# A minibinder against fibroblast growth factor

The target is a fibroblast growth factor from Euteleosteomorpha.

Target sequence: MDGEETESPPRSSQVQEHCLASTTPSGMSEGEVTVFQLVPVTPDLSKLGQRSLIKLYCRNGGHHLRILPDGTVNGGTRENDPYETLRLTSVSAGMVVIKGETTGRYLAMNKNGLLYGSQTLNDECYFLENFEENNYNTYRSQKYCWYVALKRNGQPKLGPSTHSGQKAILFLPRSTSNV

Starting binder sequence: QPLTPLEQILQYLEDNPGISEADFERYVRRIIREQMPGGSPEEDEQDIQAFLRMYRKAQRERQQ

Backbone model:
Amino acid sequence: MDGEETESPPRSSQVQEHCLASTTPSGMSEGEVTVFQLVPVTPDLSKLGQRSLIKLYCRNGGHHLRILPDGTVNGGTRENDPYETLRLTSVSAGMVVIKGETTGRYLAMNKNGLLYGSQTLNDECYFLENFEENNYNTYRSQKYCWYVALKRNGQPKLGPSTHSGQKAILFLPRSTSNV
Amino acid sequence: QPLTPLEQILQYLEDNPGISEADFERYVRRIIREQMPGGSPEEDEQDIQAFLRMYRKAQRERQQ
């Protein structure tokens, strides 16, 4: 098996990555450059990378990211809020899908930079996960490049107002094993 | 299909192509104040300025 971190498929990578580069054209370029080979192949939930049951604690204000039944995304502080339980699945190196465990909805960002919970897995549901200091991570829309962020009051921050350096984009994954 | 406050602002911009920037800014500030209270002023201002950039971009595109 070559590459369990197989470049899934299309490595043809990307010459025009939206969120840059890091995704690396490490690859071999396979001839024709195509701008749309970043999207992972259809995920097979049983075969894709690790799946972790977590909460995402936002450094800015201490809320945990929530995906509500109506698709609203915001932050909460209650200790036993079922909408804060998320399943994070790695779909390729540095790229994750984040699913609300209780609602079955996928975290997504639309073209205007608004966070929502999608009932279906689509190309707005992929996020680049980067590791920062002190175990905080950032999650950046693969398609639009803006960050997942919460304001200090727990309301979502509009993607175009996000940038590196804000506390609002820093999330600490926390285990949910309170059993 | 209820719109979130941020979606409401974007819809309002689309529905009111002749609105002045000042009137749009007043609308955005009202929605954030009334429907998203408790945010820090700095963070709210960042969202407001992002909406104003969207407004200016929309106006430039209509001039073409």
């Amino acid at each position: 098996m070559d590459g369990e971190e197989t470049e899934s498929p299309p490595r043809s990578s990307q010459v025009q990555e939206h969120c840059l580069a890091s995704t690396t054209p490490s690859g071999m370029s396979e001839g024709e450059v195509t701008v749309f080979q970043l999207v992972p192949v259809t995920p097979d939930l049983s075969k894709l990378g690790q799946r972790s049951l977590i909460k995402l604690y936002c450094r800015n204000g201490g809320h945990h990211l929530r995906i509500l039944p109506d698709g609203t995304v915001n932050g909460g502080t209650r200790e036993n809020d079922p909408y804060e339980t998320l399943r994070l699945t790695s779909v390729s190196a540095g790229m994750v899908v984040i699913k609300g465990e209780t609602t079955g909805r996928y975290l997504a960002m639309n073209k205007n930079g608004l966070l929502y919970g999608s009932q279906t897995l689509n190309d707005e549901c992929y996020f680049l996960e980067n590791f920062e200091e002190n175990n905080y991570n950032t999650y950046r829309s693969q398609k639009y490049c803006w960050y997942v962020a919460l304001k200090r009051n727990g309301q979502p921050k509009l993607g175009p107002s996000t940038h590196s350096g804000q506390k609002a984009i820093l999330f600490l994954p926390r285990s949910t094993s309170n059993v | 299909q209820p719109l979130t406050p941020l979606e409401q602002i974007l819809q309002y911009l689309e529905d009111n192509p002749g609105i002045s920037e000042a009137d749009f800014e007043r609308y955005v500030r009202r929605i954030i104040r009334e429907q998203m209270p408790g945010g820090s002023p700095e963070e709210d201002e960042q969202d407001i300025q992002a909406f104003l950039r969207m407004y200016r971009k929309a106006q430039r595109e209509r001039q073409q």

All structures and binding effects described here are predicted by computation; none has been measured in a laboratory.

## Helix 1 and the target's Leu114

Step 1 is Leu10His, and predicted binding is weaker. In the binder's first helix, Leu10 packs against the target's Asn112 and Leu114. Histidine reaches both, but its polar ring is probably a poorer partner for a leucine. Elsewhere, binder Pro37 loses its backbone hydrogen bond to target Asn153, and binder Met54 leaves target Leu158 and Pro160. The starting design remains the parent sequence, the best so far and the base for new mutations.

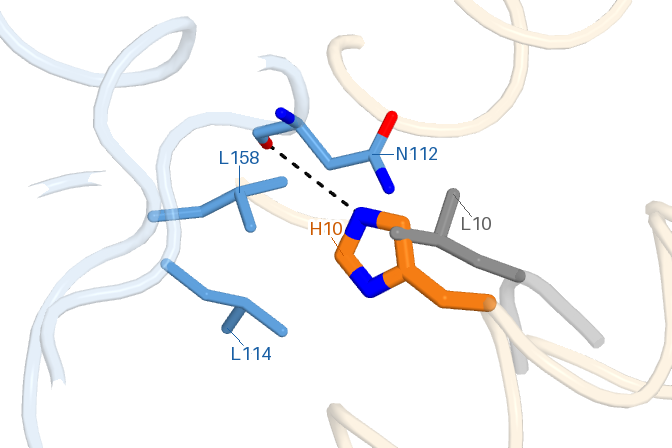
Leu10His near target Asn112, Leu114 and Leu158, with the old side chain in gray, the new one in orange and target residues in blue. These views use one predicted model apiece and draw its polar contacts as dashes; the discussion ignores those that don't recur across predictions.

Step 2, Leu6Ala, is expected to reduce affinity. Alanine still touches target Leu114, as leucine did, but offers much less hydrophobic surface. In helix 3, binder Ala50 and Arg53 both lose contact with target Pro160, suggesting that the larger side chain helps seat the whole binder. Leu6 stays.

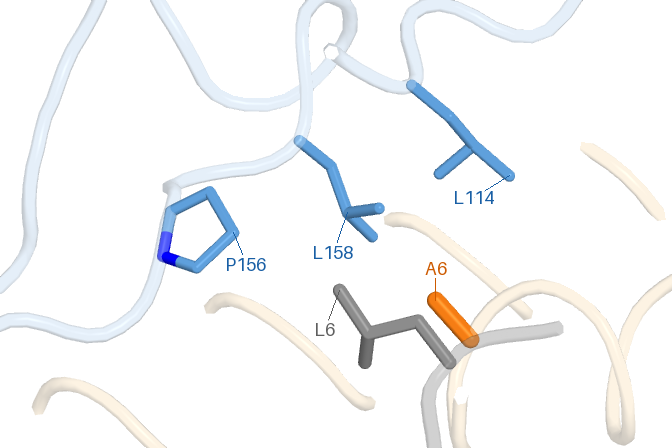
Leu6Ala with target Leu114, Pro156 and Leu158.

## Helix 3 and the loop leading into it

With Gly39Val in step 3, predicted binding is much weaker. Gly39 lies in the binder loop before helix 3 and only grazes target Asn153, while the valine variant has no reliable bound structure. So slight a contact does not explain the loss. The loop may need a backbone shape that glycine adopts more easily than other residues.

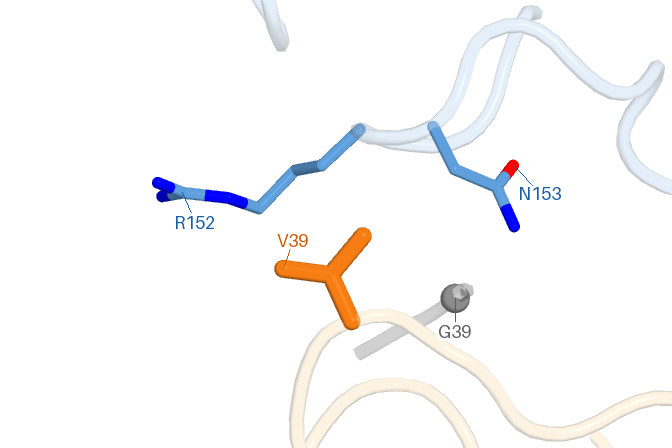
Gly39Val beside target Arg152 and Asn153.

Step 4 tries Asp47Thr, which is expected to reduce affinity sharply. From helix 3, binder Asp47 forms a salt bridge with target Lys151 and hydrogen bonds with Ser161 and the backbone of Leu158. Threonine can hydrogen bond but has no charge to pair with the lysine, a likely reason why no convincing complex emerges.

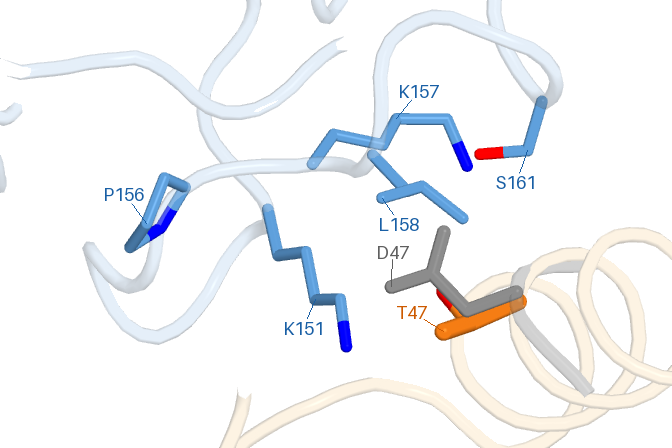
Asp47Thr laid onto the earlier design's pose, with target Lys151, Pro156, Lys157, Leu158 and Ser161.

Predicted binding is also far weaker for Asp47Trp, in step 5. A large, neutral ring replaces the carboxylate, and the binder cannot be placed with confidence. Extra hydrophobic surface apparently does not make up for the salt bridge and hydrogen bonds.

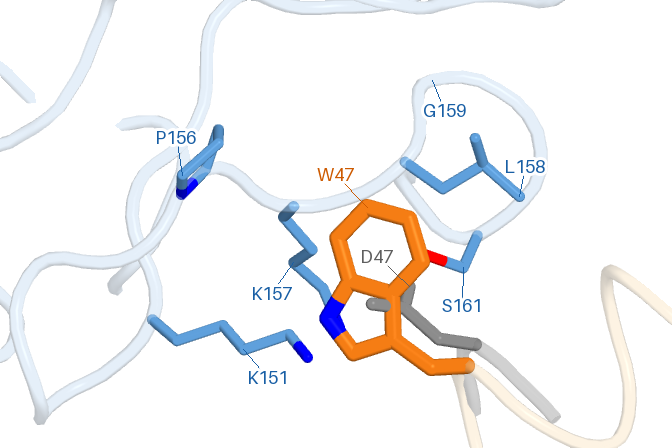
Asp47Trp laid onto the earlier design's pose, with target Lys151, Pro156, Lys157, Leu158, Gly159 and Ser161.

Step 6 combines Gly39His with Arg53Phe, and the pair is expected to reduce affinity greatly. In the parent sequence, Arg53 of helix 3 hydrogen bonds to the backbone of target Pro160, which a phenylalanine side chain cannot do. The loop glycine is gone too. The variant has no dependable binding position, and either mutation could be responsible.

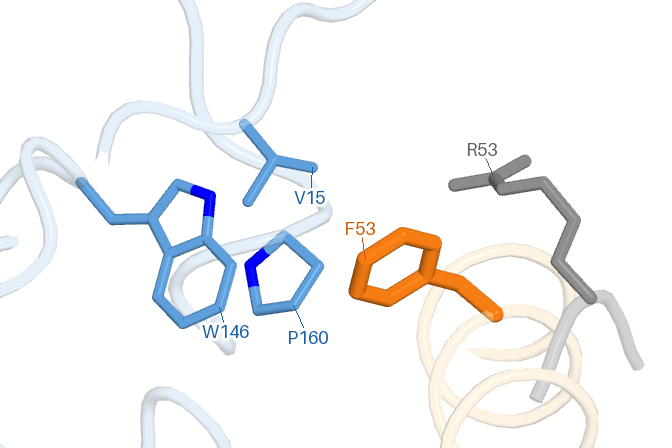
Arg53Phe with target Val15, Trp146 and Pro160.

In step 7, Gly39Val and Arg53Glu together give much weaker predicted binding. Again the bound structure is uncertain. Glutamate reverses the charge at position 53 and cannot donate arginine's hydrogen bond, but Gly39Val caused a large loss by itself, so this step says little about Arg53.

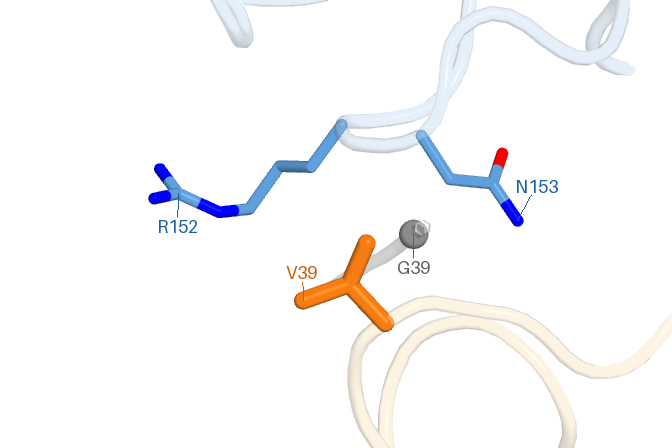
Gly39Val next to target Arg152 and Asn153.

Asp47Tyr, step 8, is expected to reduce affinity by a wide margin. Tyrosine has a hydroxyl but no negative charge for target Lys151, and it yields no trustworthy complex. Small and large neutral replacements have now fared alike, which points to charge more than size. The parent sequence is still the starting design.

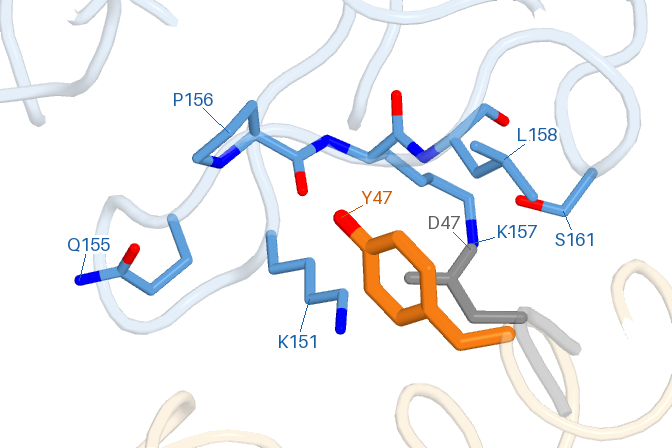
Asp47Tyr laid onto the earlier design's pose, with target Lys151, Gln155, Pro156, Lys157, Leu158 and Ser161.

## The binder's loops, helix 2 and position 47

Step 9 introduces Ser40Asp, and predicted binding is stronger. Serine and aspartate at this loop position both just brush target Arg152. No new contact accounts for the gain, and the binder actually gives up the hydrogen bond from Pro37 to target Asn153 and the packing of Met54 on target Leu158. Longer-range attraction between the aspartate and the arginine is a plausible cause. This variant becomes the parent sequence.

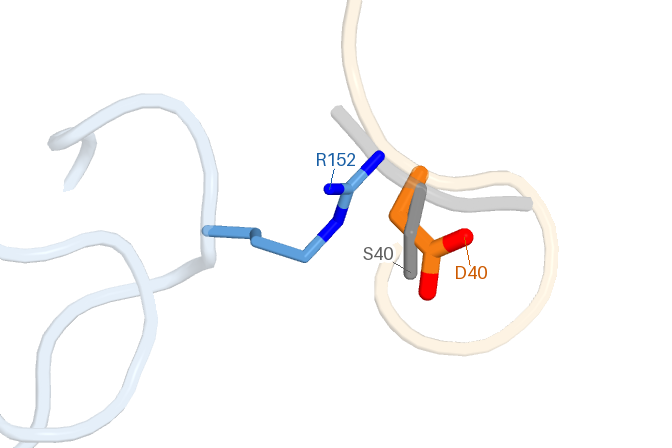
Ser40Asp beside target Arg152.

Asp23Glu in step 10 leaves predicted binding essentially unchanged. The position is in binder helix 2, and neither residue makes a lasting contact with the target. The mutation keeps the charge and only lengthens the side chain. It is not carried forward.

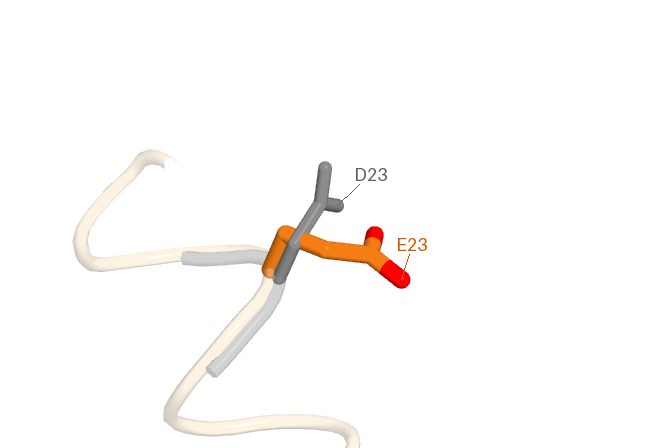
Asp23Glu, with no target residue close enough to be drawn.

Step 11 pairs Asp40Tyr with Asp47Ile and is expected to reduce affinity severely. The binder loses the acid near target Arg152 along with the one that engages Lys151, Leu158 and Ser161, and no credible bound structure is found. Isoleucine fits the pattern of neutral residues at position 47, although the two effects cannot be separated. Both aspartates stay.

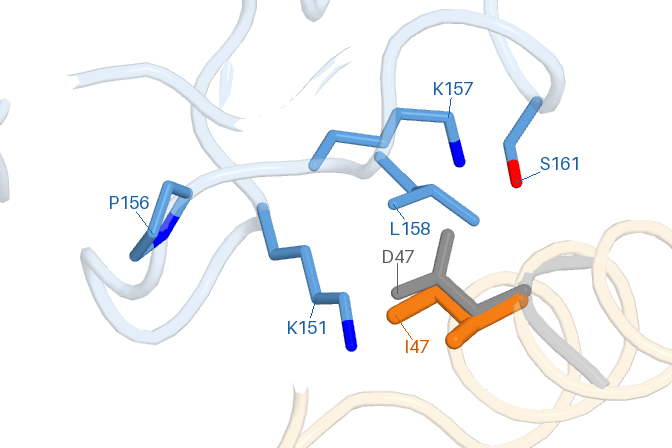
Asp47Ile laid onto the earlier design's pose, with target Lys151, Pro156, Lys157, Leu158 and Ser161.

Step 12 brings Gln1Asn and Ile32Phe, which together are expected to enhance affinity. Position 1, at the binder's N-terminus, has no persistent target contact before or after. In helix 2, Ile32 had none either, whereas Phe32 lightly touches target Lys151. Binder Met54 also packs against target Leu158 again. The larger ring may adjust how the helices sit, but neither mutation was tried alone, so the credit belongs to the pair. Both enter the parent sequence.

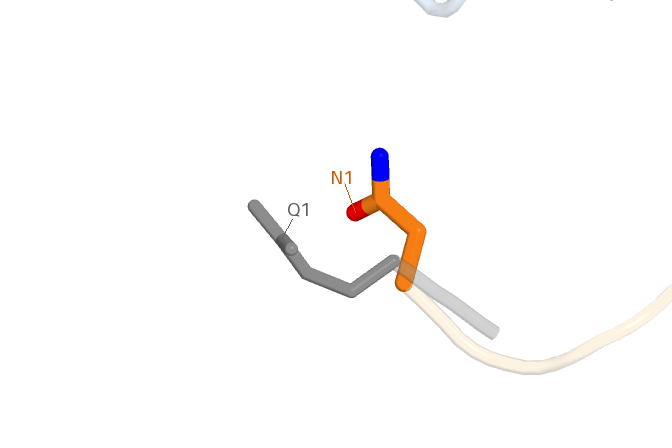
Gln1Asn, with no target residue near enough to be shown.

## Helix 3 along the target's Lys151 to Ser161

For step 13, Asp47Glu, predicted binding is stronger. Glutamate keeps the salt bridge to target Lys151 and the hydrogen bond to the Leu158 backbone, and its longer side chain now packs against both residues. The hydrogen bond to Ser161 disappears. So do binder Asp44's salt bridge with Lys151 and binder Met54's contacts with Leu158 and Pro160.

Of the replacements tried here, only glutamate preserves the negative charge. The likely lesson is that the charge is the requirement, and that extra packing helps once it is met. Glu47 joins the parent sequence.

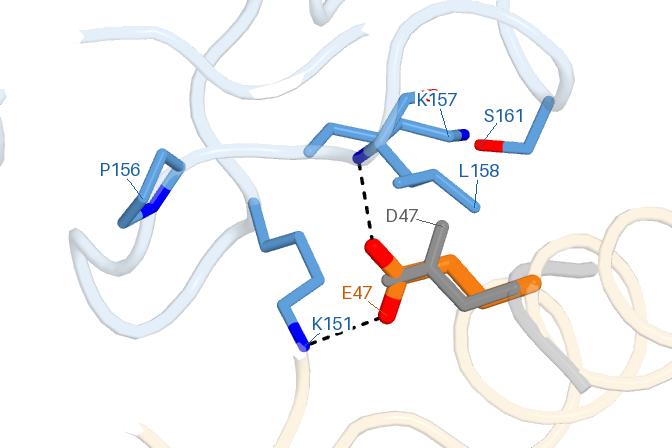
Asp47Glu with target Lys151, Pro156, Lys157, Leu158 and Ser161.

Step 14 makes Ala50Val and Phe51Leu, a combination expected to reduce affinity. Both helix 3 positions keep their target partners: Pro160 and Ser161 for position 50, and Leu158 for position 51. The binder even gains contacts, from Leu6 to Leu158, Asp44 to Lys151 and Gln46 to the Ser161 backbone, though Arg53 loses its hydrogen bond to Pro160.

Added contacts need not mean a better fit. Valine may crowd a spot suited to alanine, or leucine may cover Leu158 less well than an aromatic ring. Neither mutation is kept.

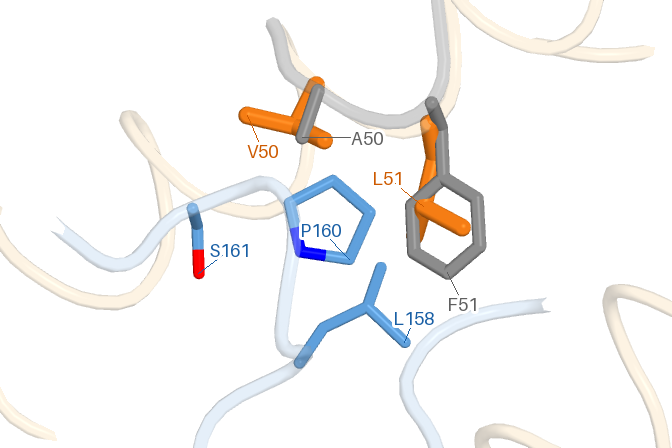
Ala50Val and Phe51Leu with target Leu158, Pro160 and Ser161.

With Gln46Lys in step 15, predicted binding becomes far weaker. Binder Gln46 hydrogen bonds to target Lys157, while the new lysine only skims Ser161, His163 and Gln166. It probably suffers both from the missing bond and from repulsion by Lys157. Binder Asp44 regains its salt bridge with target Lys151, but that does not compensate, and Gln46 stays.

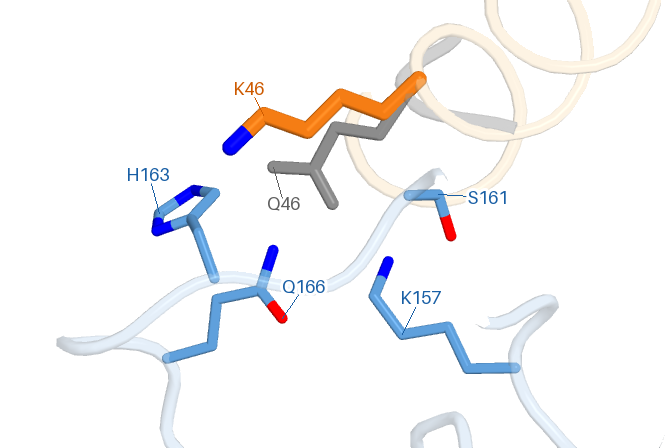
Gln46Lys with target Lys157, Ser161, His163 and Gln166.

## What this target wants from a binder

The best design is the one from step 13, carrying Gln1Asn, Ile32Phe, Ser40Asp and Asp47Glu. Its interface is modelled with confidence, and its predicted binding is much stronger than that of the starting design.

Final binder sequence: NPLTPLEQILQYLEDNPGISEADFERYVRRIFREQMPGGDPEEDEQEIQAFLRMYRKAQRERQQ

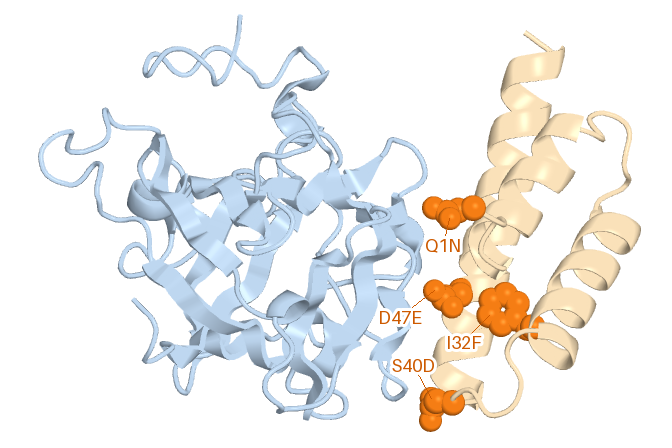
The whole final complex, with the target in pale blue, the binder in pale orange and side chains that differ from the start as orange spheres.

The predictions favor a binder whose third helix meets the target's basic residues with acidic and polar side chains. Position 47 needs a carboxylate for target Lys151, with glutamate preferred over aspartate. Binder Gln46 supplies a neutral hydrogen-bonding partner for target Lys157. Binder Glu43, which was never varied, packs on Lys151 and hydrogen bonds to Asn60 and the Arg152 backbone. In the preceding loop, the predictions favor glycine at 39 and aspartate at 40.

Around this polar center, they favor well-fitted hydrophobic side chains. Binder Leu6 and Leu10 cover target Leu114, and Leu10 and Met54 touch target Asn112. The binder's small Ala50 rests on Pro160 and Ser161 while its aromatic Phe51 rests on Leu158, and Arg53 bonds to the Pro160 backbone, although none of these three was changed alone. Asn1 and Phe32 are likewise supported only as a pair.

Above all, the predictions argue against a neutral residue at 47, lysine at 46 and replacing Gly39. Smaller predicted losses come from shrinking Leu6, making position 10 polar, or combining valine at 50 with leucine at 51.